Notebook: Redesigning an Antibody Fv Against a Bacterial DUF4242 Domain

The target is a DUF4242 domain-containing protein from bacteria, and the binder is an antibody Fv made of two chains, VH and VL. Every effect reported here rests on how a structure prediction model rates the interface; the structures are computed too, and nothing is measured. Residues are numbered sequentially along each chain.

Target sequence: MPRYLIERTFPDGLNLPMNDIGATALGGIIMRNAEKGVTWVQSFVSPDKSKSFCIYDSPSPEAIRSTAQKNSLPVDKITEVRVLDPYFYR

Starting design, VH and VL: VH: QVQLVQSGAEVKKPGSSVKVSCKASGGTISDHRIGWVRQAPGQGLEWVGSVLQSRDTTNYARKFQGRVTITADKSSNIAYMELTSLRFEDTAVYYCARARKSENPPPFTSGTSAYDVWGQGTTVTVSS VL: QSALTQPPSASGSPGQSVTISCTGTYNLNIEFNYVSWYQQHAGKVPKLMIFEDSKRPSGVPDRFSGSKSGNTASLTVSGLQAEDEADYYCSSYDNFETRWVFGGGTKLTVL

The predicted pose of the binder on its target:
Amino acid sequence: MPRYLIERTFPDGLNLPMNDIGATALGGIIMRNAEKGVTWVQSFVSPDKSKSFCIYDSPSPEAIRSTAQKNSLPVDKITEVRVLDPYFYR
Amino acid sequence: QVQLVQSGAEVKKPGSSVKVSCKASGGTISDHRIGWVRQAPGQGLEWVGSVLQSRDTTNYARKFQGRVTITADKSSNIAYMELTSLRFEDTAVYYCARARKSENPPPFTSGTSAYDVWGQGTTVTVSS
Amino acid sequence: QSALTQPPSASGSPGQSVTISCTGTYNLNIEFNYVSWYQQHAGKVPKLMIFEDSKRPSGVPDRFSGSKSGNTASLTVSGLQAEDEADYYCSSYDNFETRWVFGGGTKLTVL
Repeated sequence: MPRYLIERTFPDGLNLPMNDIGATALGGIIMRNAEKGVTWVQSFVSPDKSKSFCIYDSPSPEAIRSTAQKNSLPVDKITEVRVLDPYFYR
Repeated sequence: QVQLVQSGAEVKKPGSSVKVSCKASGGTISDHRIGWVRQAPGQGLEWVGSVLQSRDTTNYARKFQGRVTITADKSSNIAYMELTSLRFEDTAVYYCARARKSENPPPFTSGTSAYDVWGQGTTVTVSS
Repeated sequence: QSALTQPPSASGSPGQSVTISCTGTYNLNIEFNYVSWYQQHAGKVPKLMIFEDSKRPSGVPDRFSGSKSGNTASLTVSGLQAEDEADYYCSSYDNFETRWVFGGGTKLTVL
């Protein structure tokens, strides 16, 4: 499964509360992604919450754009990537 | 009670620029998003763009990207919209509006829930 | 073309109820965002009537109500009066485009 880095910009800052409301919203995103074979791996968020850097496994960048639109999430750039982990070089 | 007062009507030639001001009284603009919405004769409301001074962020509708600059001056409590390379189709009433902050915004959304205070509008006419 | 679809017109007789719909298109899903509604009389500035799907600002009569189900928001005007004849616009924030959107507007006629 190809892996992608998705960059997103949130002009008002990313609003994702650490509570049941936020967890429910994330659960919905995960379920809608799965309908297109898209799997959320991990995300990184800038300290001011203006940007996120999301790692997804997906059959294509088109599937990522489709689910982002369905989930109402912005997409600045999608880049196919490979994993480089220091543990691999022990 | 916040009020927004806009600059007066303007008549401009094609290819020129216009800068509309929007002064707030009875409240500040620095921590509120200030939006600009236009309405051509006989047409609906069209969002042009907005500025949030406290985060130094601007957003513009795609059709205005590259021709519009929206700013806010905290010291004077005035927001501005400048539109360049004017065309006949830019003839419209231009409104400024102050966004209402939401106390409980939905996840992944803007902290703005609506435009609750509107200026009186500024008529911009583009003619030869 | 707006990403929010409204019927271009609606009508009702005095005392009746009229509902105006606002549906997101494939470019905008309003299920996850607040919707607001604006009234505009001819030649006047827009006025906020409903915010956060169903809340009324101070001074708006309670015969104006808002609701949302899935990707469709509704403005209902009950006890219709002649003064309610105006254009009505829905609006929401497009998280995907990170931009505000207004619907195309609905002209409400009181018969």

In the starting model, the heavy chain covers most of the site. The tip of CDR-H3 carries VH Phe108, which sits in a greasy pocket of target Leu14, Leu16, Ala25, Leu26, Ile29 and Leu73. Beside it, VH Pro107 rests on target Pro17, Ile21 and Ala25, while the backbones of VH Pro105, Pro106 and Phe108 hydrogen-bond to target Asn15. VH Arg33 in CDR-H1 forms a salt bridge with target Asp12, and VH Arg55, Thr57 and Asn59 in CDR-H2 lie over target Pro11, Asp12 and Asp48. The light chain covers the far edge: VL Asn95, Phe96 and Thr98 in CDR-L3 meet target Ser72, Ala68, Gln69, Pro11 and Pro74, and VL Asn27 in CDR-L1 hydrogen-bonds to target Gln69. This design is the first incumbent.

Round 1. The mutations are VH Arg55Lys in CDR-H2 and VL Asn29Asp in CDR-L1. Together they leave predicted binding about level with the incumbent, which stays. VH Arg55 packs against target Asp12 and its side chain hydrogen-bonds to the backbone of target Asp48; Lys55 only grazes target Pro11, Asp12, Gly13 and Asp48. VL residue 29 touches target Ser72 lightly before and after. Two contacts elsewhere also go, VH Phe108 with target Leu73 and VL Asn27 with target Gln69. Lysine keeps the positive charge near target Asp12, which may be why the pair is tolerated.

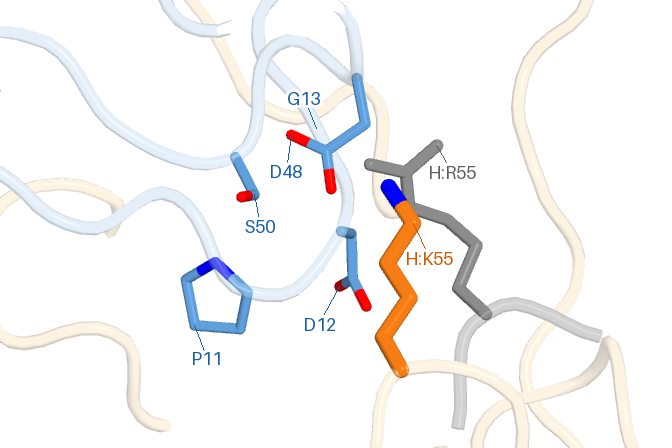
Close-up of VH Arg55Lys, with the old side chain gray, the new one orange, and target residues Pro11, Asp12, Gly13, Asp48 and Ser50 blue. These views use one predicted model apiece and draw its polar contacts as dashes; a bond that most other predictions lack is treated as absent in the text.

Round 2. Two neighbors in CDR-H3 change, VH Phe108Gly and VH Thr109Ser. The pair is predicted to destabilize the complex severely, and the incumbent stays. Phe108 fills the pocket described above, whereas VH Thr109 merely brushes target Asn15. With both mutations in place the model no longer settles on a trustworthy position for either residue, so no new contacts can be read. Glycine has no side chain to offer the greasy pocket, a likely part of the loss, though the serine change is not separated from it here.

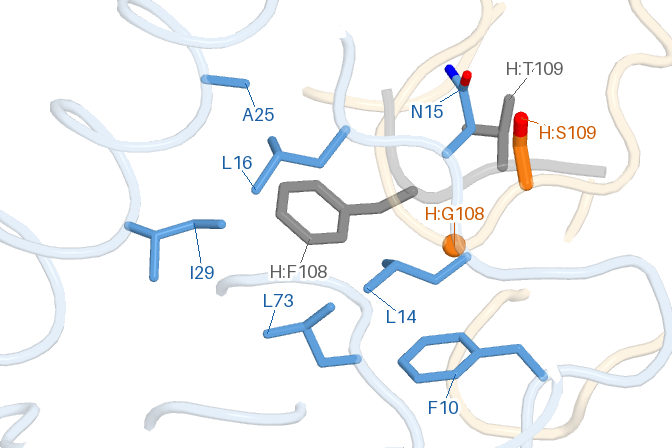
Close-up of VH Phe108Gly and VH Thr109Ser, with target residues Phe10, Leu14, Asn15, Leu16, Ala25, Ile29 and Leu73.

Round 3. The mutation is VH Pro106Thr, in CDR-H3. It is predicted to bind more weakly than the incumbent, which is kept. In the incumbent, the backbone of Pro106 hydrogen-bonds to target Asn15; the position of Thr106 is too uncertain to say whether that bond survives. Since the recorded contact belongs to the backbone and not the side chain, the contacts alone do not explain why threonine does worse.

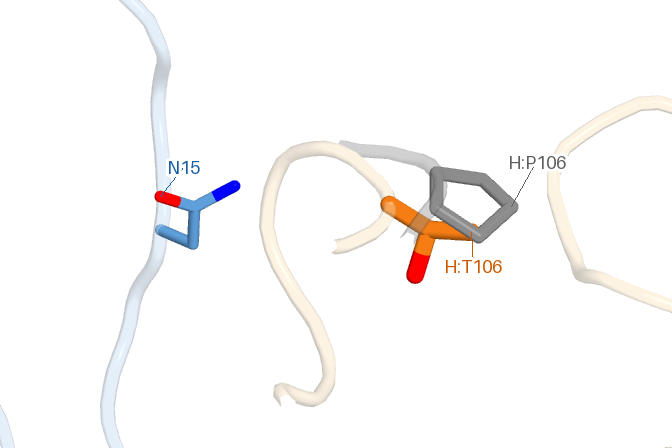
Close-up of VH Pro106Thr, with target residue Asn15.

Round 4. The mutations are VH Thr57Ser in CDR-H2 and VL Glu97Arg in CDR-L3. A predicted gain follows, and the design with Ser57 and Arg97 becomes the new incumbent. The side chain of VH Thr57 both hydrogen-bonds to the backbone of target Pro11 and packs on that residue; Ser57 keeps the hydrogen bond and gives up the packing. VL Glu97 has no lasting contact with the target, while Arg97 lightly touches target Gln69. The hydrogen bond from VL Asn27 to target Gln69 disappears. These contacts do not account for the gain, and it cannot be assigned to either mutation.

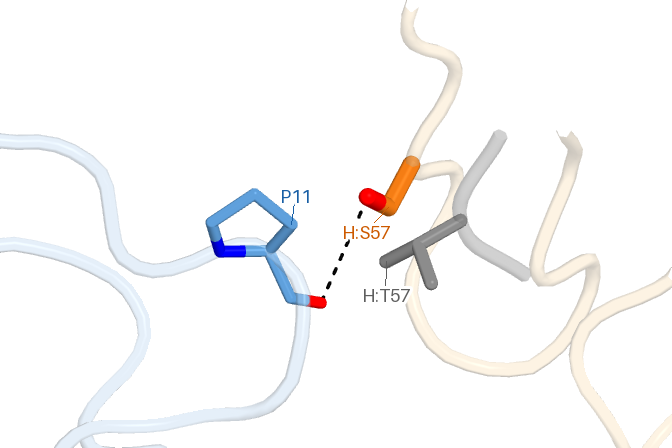
Close-up of VH Thr57Ser, with target residue Pro11.

Round 5. The mutation is VL Tyr93Ile, in CDR-L3. The complex is predicted to be less stable with it, so the incumbent remains. Tyr93 makes only a light contact with target Pro11, and Ile93 makes none that lasts. Around target Pro11, the hydrogen bond from VH Ser57 and the packing of VH Asn59 are lost as well. Other contacts appear, with VH Leu52 against target Asp12, VL Asn29 bonding to the backbone of target Lys70, and VL Asn33 bonding to target Ser72, but they do not compensate in the prediction. The smaller, non-aromatic side chain may simply reach target Pro11 less well.

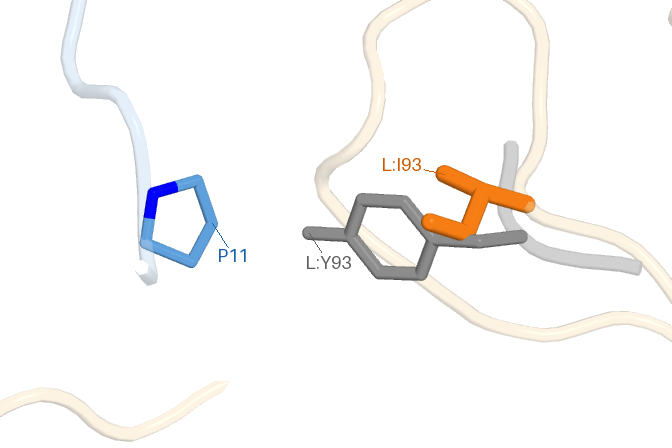
Close-up of VL Tyr93Ile, with target residue Pro11.

Round 6. Both mutations are in CDR-H3: VH Phe108Gly and VH Thr112Ser. The predicted loss is large, and the incumbent stands. Phe108 is again the residue in the pocket, and VH Thr112 hydrogen-bonds to target Asp12. Neither Gly108 nor Ser112 is placed with confidence. Serine keeps a hydroxyl group, so its polarity is little changed; removing the large aromatic side chain looks the likelier source of trouble, although this pairing does not prove it.

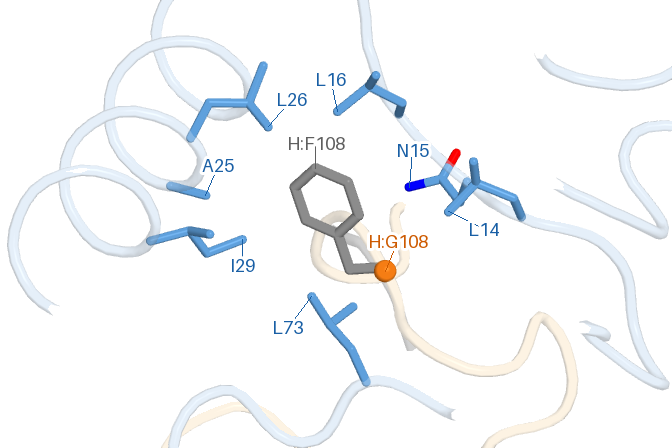
Close-up of VH Phe108Gly, with target residues Leu14, Asn15, Leu16, Ala25, Leu26, Ile29 and Leu73.

Round 7. The mutation is VL Phe96Ile, in CDR-L3. It is predicted to bind more weakly, and the incumbent is retained. Phe96 lies on target Ala68 and Gln69; Ile96 lies on target Gln69 and Ser72, losing the alanine. On the heavy chain, three contacts with target Pro11 vanish: the hydrogen bonds from Arg33 and Ser57 to its backbone, and the packing of Asn59. Isoleucine is greasy but lacks the flat aromatic ring, which may suit this surface less.

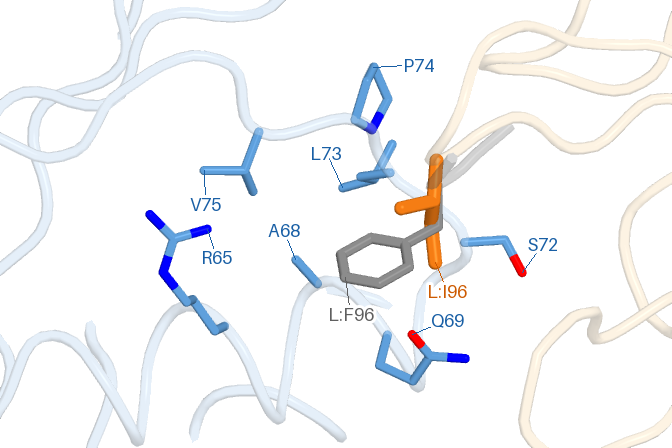
Close-up of VL Phe96Ile, with target residues Arg65, Ala68, Gln69, Ser72, Leu73, Pro74 and Val75.

Round 8. The mutations are VH Ser57Met in CDR-H2 and VL Phe96Trp in CDR-L3. The pair yields a predicted loss, leaving the incumbent in place. Met57 packs on target Thr9 and Pro11 but no longer makes Ser57's hydrogen bond to the backbone of target Pro11. Trp96 holds on to target Ala68 and Gln69 and adds Ser72. Two other bonds go: VH Arg33 to the backbone of target Pro11, and the backbone of VH Gly111 to target Asp12. Methionine's side chain cannot replace serine's hydrogen bond, a possible cost, but the two mutations remain unseparated.

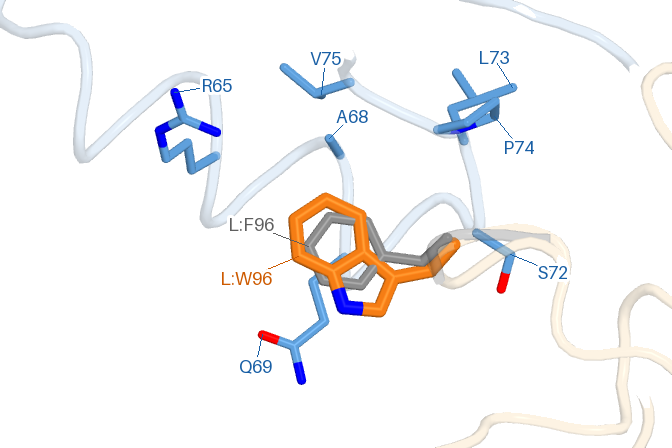
Close-up of VL Phe96Trp, with target residues Arg65, Ala68, Gln69, Ser72, Leu73, Pro74 and Val75.

Round 9. The mutation is VH Arg33Ile, in CDR-H1. It is predicted to weaken binding relative to the incumbent, which stays. Arg33 forms the salt bridge with target Asp12 and hydrogen-bonds to the backbone of target Pro11. Ile33 still packs against target Asp12 but makes neither polar contact. VH Ser110 now packs on target Asp12, while the bonds from VH Ser57 to target Pro11 and from VH Gly111 to target Asp12 are lost. An uncharged side chain cannot pair with the aspartate's negative charge, which probably explains at least part of the loss.

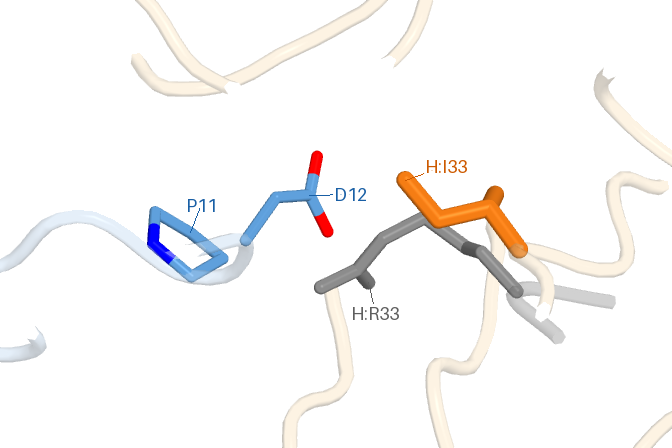
Close-up of VH Arg33Ile, with target residues Pro11 and Asp12.

Round 10. The same CDR-H1 position takes the opposite charge, VH Arg33Asp. The complex is predicted to be far less stable, and the incumbent is unchanged. Arg33's salt bridge with target Asp12 and its hydrogen bond to target Pro11 are the contacts at stake, and Asp33 has no dependable placement from which to read replacements. Two negative charges facing each other would be expected to repel, consistent with a heavier loss than isoleucine brings.

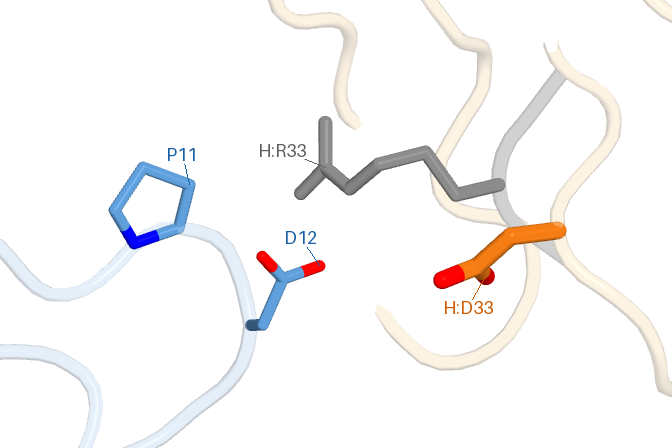
Close-up of VH Arg33Asp, with target residues Pro11 and Asp12.

Round 11. The mutation is VL Thr98Lys, in CDR-L3. It is predicted to stabilize the complex, and the design carrying it becomes the incumbent. Thr98 packs on target Pro11 and Pro74. Lys98 keeps both contacts and adds a salt bridge with target Asp76 and a side-chain hydrogen bond to the backbone of target Thr9. In CDR-H3, VH Pro107 gains target Gly22, the backbone of VH Thr109 gains target Asn15, and VH Ser110 packs on target Asp12; VH Phe108 loses target Leu73 and VH Gly111 its bond to target Asp12. With a single mutation in play, the new pairing of opposite charges is the most likely reason for the gain.

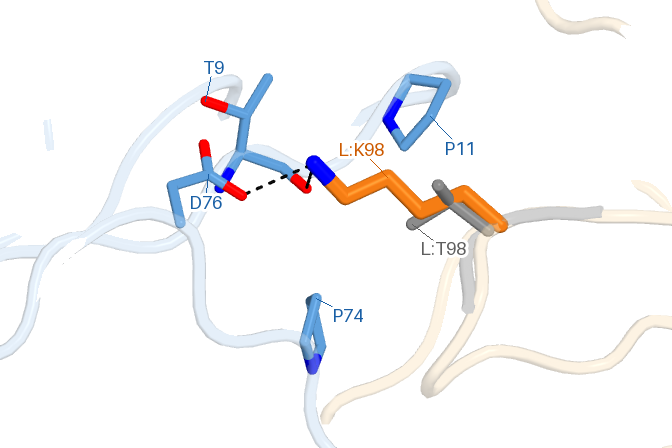
Close-up of VL Thr98Lys, with target residues Thr9, Pro11, Pro74 and Asp76.

Round 12. The mutations are VH Phe108Leu in CDR-H3 and VL Asn95Ile in CDR-L3. Predicted binding is much weaker, and the incumbent holds. Phe108 packs on target Leu16, Ala25, Leu26 and Ile29, with its backbone bonded to target Asn15. VL Asn95 packs on target Ser72 and hydrogen-bonds to its backbone. Neither replacement is placed reliably. Leucine is smaller than phenylalanine, and isoleucine cannot make asparagine's side-chain hydrogen bond; either could contribute, and the round cannot tell them apart.

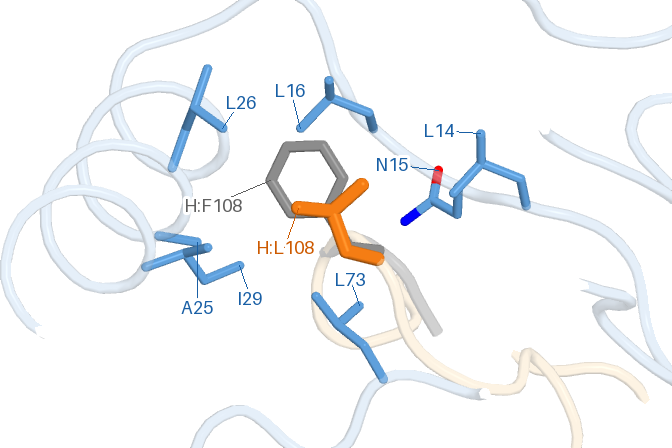
Close-up of VH Phe108Leu, with target residues Leu14, Asn15, Leu16, Ala25, Leu26, Ile29 and Leu73.

Round 13. The mutations are VH Ser110Lys in CDR-H3 and VL Phe32Tyr in CDR-L1. Together they are predicted to destabilize the complex, so the incumbent is kept. Ser110 packs on target Asp12; Lys110 does too, and adds packing and a backbone-to-backbone hydrogen bond with target Gly13. VL Tyr32 keeps Phe32's packing on target Arg32 and adds a hydrogen bond. VH Phe108 regains target Leu73, but VH Arg33 loses its bond to target Pro11, and VH Pro107 loses target Pro17 and Gly22. More contacts at the mutated positions do not bring a better prediction, and the cause stays open.

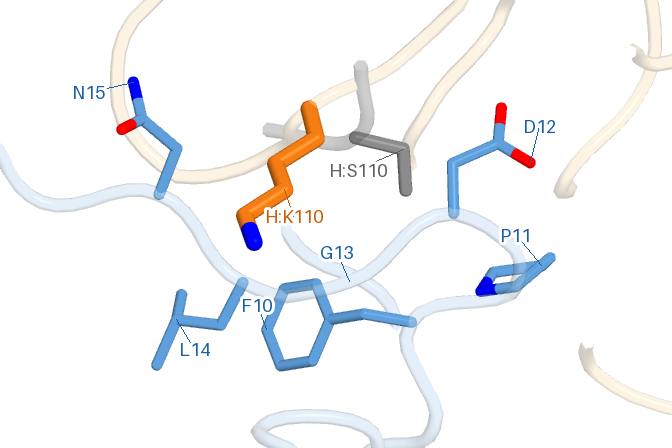
Close-up of VH Ser110Lys, with target residues Phe10, Pro11, Asp12, Gly13, Leu14 and Asn15.

Round 14. The mutation is VL Trp100Ser, in CDR-L3. Predicted binding is essentially unchanged, and the incumbent stays. Neither Trp100 nor Ser100 has a lasting contact with the target, which fits the flat result. Small shifts occur on the heavy chain: Phe108 reaches target Gly22 as Pro107 leaves it, Ser110 trades packing on target Asp12 for packing on target Phe10 and a side-chain bond to the backbone of Asp12, and Arg33 loses its bond to target Pro11.

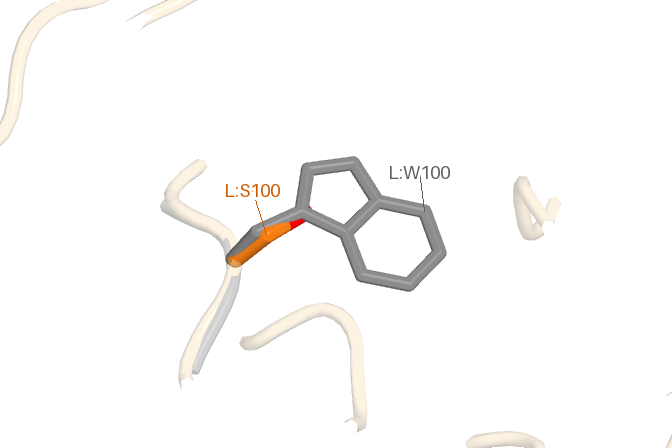
Close-up of VL Trp100Ser, where no target residue is close enough to be drawn.

Round 15. VH Phe108Gly, in CDR-H3, is made alone. It is predicted to bind far more weakly, and the incumbent remains. This time Gly108 is placed well enough to read: it keeps the backbone hydrogen bond to target Asn15 but loses all packing on target Leu16, Ala25, Leu26 and Ile29. The backbone bond from VH Pro106 to target Asn15 also goes. Because one bond at position 108 survives while the greasy contacts vanish, the missing aromatic side chain is the likely cause.

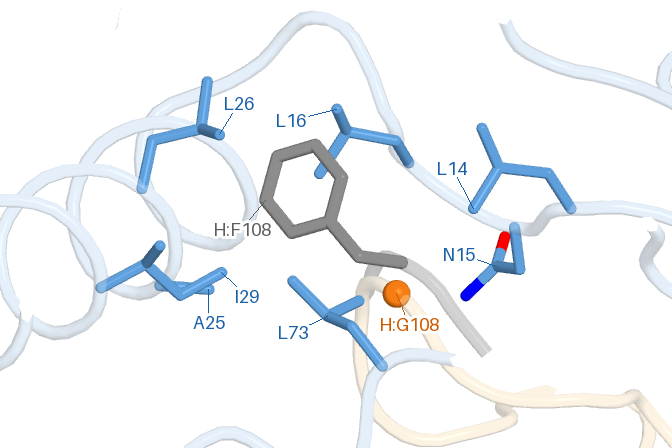
Close-up of VH Phe108Gly, with target residues Leu14, Asn15, Leu16, Ala25, Leu26, Ile29 and Leu73.

Round 16. Two CDR-L3 mutations come together, VL Tyr93Gly and VL Asn95Arg. The predicted loss is large, and the incumbent stays. Gly93 drops Tyr93's light touch on target Pro11. Arg95 still packs on target Ser72 but loses Asn95's hydrogen bond to its backbone. VH Arg55 gains a hydrogen bond to target Ser50, without rescuing the prediction. Losing the tyrosine side chain may contribute, but the share of each mutation is unknown.

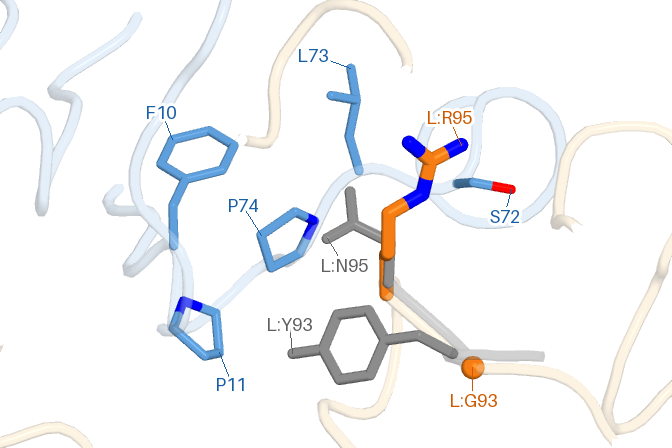
Close-up of VL Asn95Arg and VL Tyr93Gly, with target residues Phe10, Pro11, Ser72, Leu73 and Pro74.

Round 17. The mutations are VH Gly111Ser and VH Thr112Ala, both in CDR-H3. The pair is predicted to bind more tightly, and the design with Ser111 and Ala112 becomes the incumbent. Gly111 lightly touches target Asp12 and Gly13; Ser111 touches only Asp12. Thr112 hydrogen-bonds to target Asp12, while Ala112 just grazes it. VH Arg33 also loses its bond to the backbone of target Pro11. On paper contacts are lost, so they do not explain the gain, nor can it be divided between the two mutations.

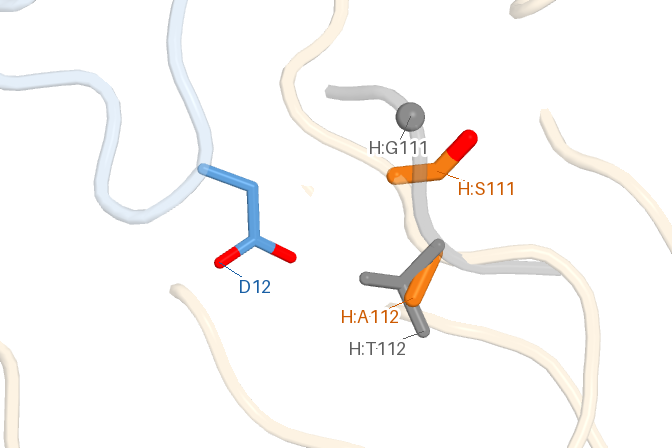
Close-up of VH Gly111Ser and VH Thr112Ala, with the old binder laid onto the new pose and target residue Asp12 drawn.

The best design overall is this last incumbent. It differs from the start by VH Thr57Ser, Gly111Ser and Thr112Ala and by VL Glu97Arg and Thr98Lys, and it is predicted to bind far more tightly than the starting design.

Final design, VH and VL: VH: QVQLVQSGAEVKKPGSSVKVSCKASGGTISDHRIGWVRQAPGQGLEWVGSVLQSRDSTNYARKFQGRVTITADKSSNIAYMELTSLRFEDTAVYYCARARKSENPPPFTSSASAYDVWGQGTTVTVSS VL: QSALTQPPSASGSPGQSVTISCTGTYNLNIEFNYVSWYQQHAGKVPKLMIFEDSKRPSGVPDRFSGSKSGNTASLTVSGLQAEDEADYYCSSYDNFRKRWVFGGGTKLTVL

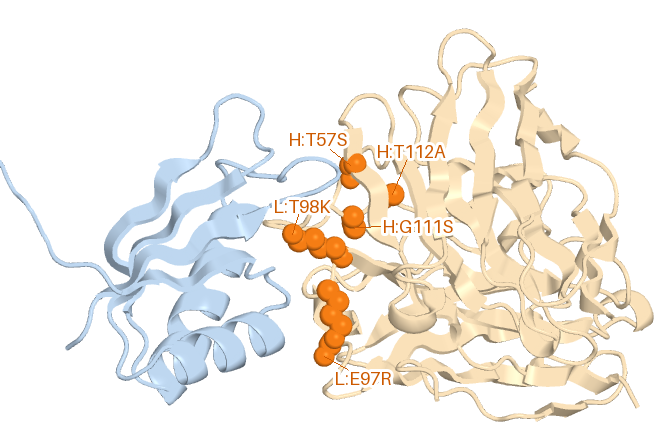
The whole final complex, with the target pale blue, the binder pale orange, and the side chains that differ from the start shown as orange spheres.

What this target wants from a binder, as far as the predictions go, is a large aromatic group in its greasy pocket and positive charge at two acidic points. VH position 108 favors phenylalanine against target Leu16, Ala25, Leu26 and Ile29: glycine alone is heavily penalized, and leucine fares badly too, though only alongside VL Asn95Ile. VH position 33 favors arginine opposite target Asp12; isoleucine costs binding and aspartate costs far more. VL position 98 favors lysine, which reaches target Asp76 while still covering Pro11 and Pro74.

Around these, the predictions favor keeping VH Pro106, VL Tyr93 and VL Phe96, since a single mutation at each brings a loss. Tryptophan at VL 96 is tested only with VH Ser57Met, so its own effect is open. VL Asn95, bonded to target Ser72, looks worth keeping, but both of its replacements arrive with another mutation. Lysine at VH 110 is likewise doubtful, not excluded. VH Ser57 with VL Arg97, and VH Ser111 with VH Ala112, are favored as pairs only. VL Trp100 tolerates serine, and VH Arg55 tolerates lysine in company with VL Asn29Asp. The things to avoid are an emptied pocket at VH 108 and negative charge facing target Asp12. Counting contacts is a poor guide by itself: some designs gain them and are predicted to bind more weakly, while others lose them and are predicted to bind more tightly.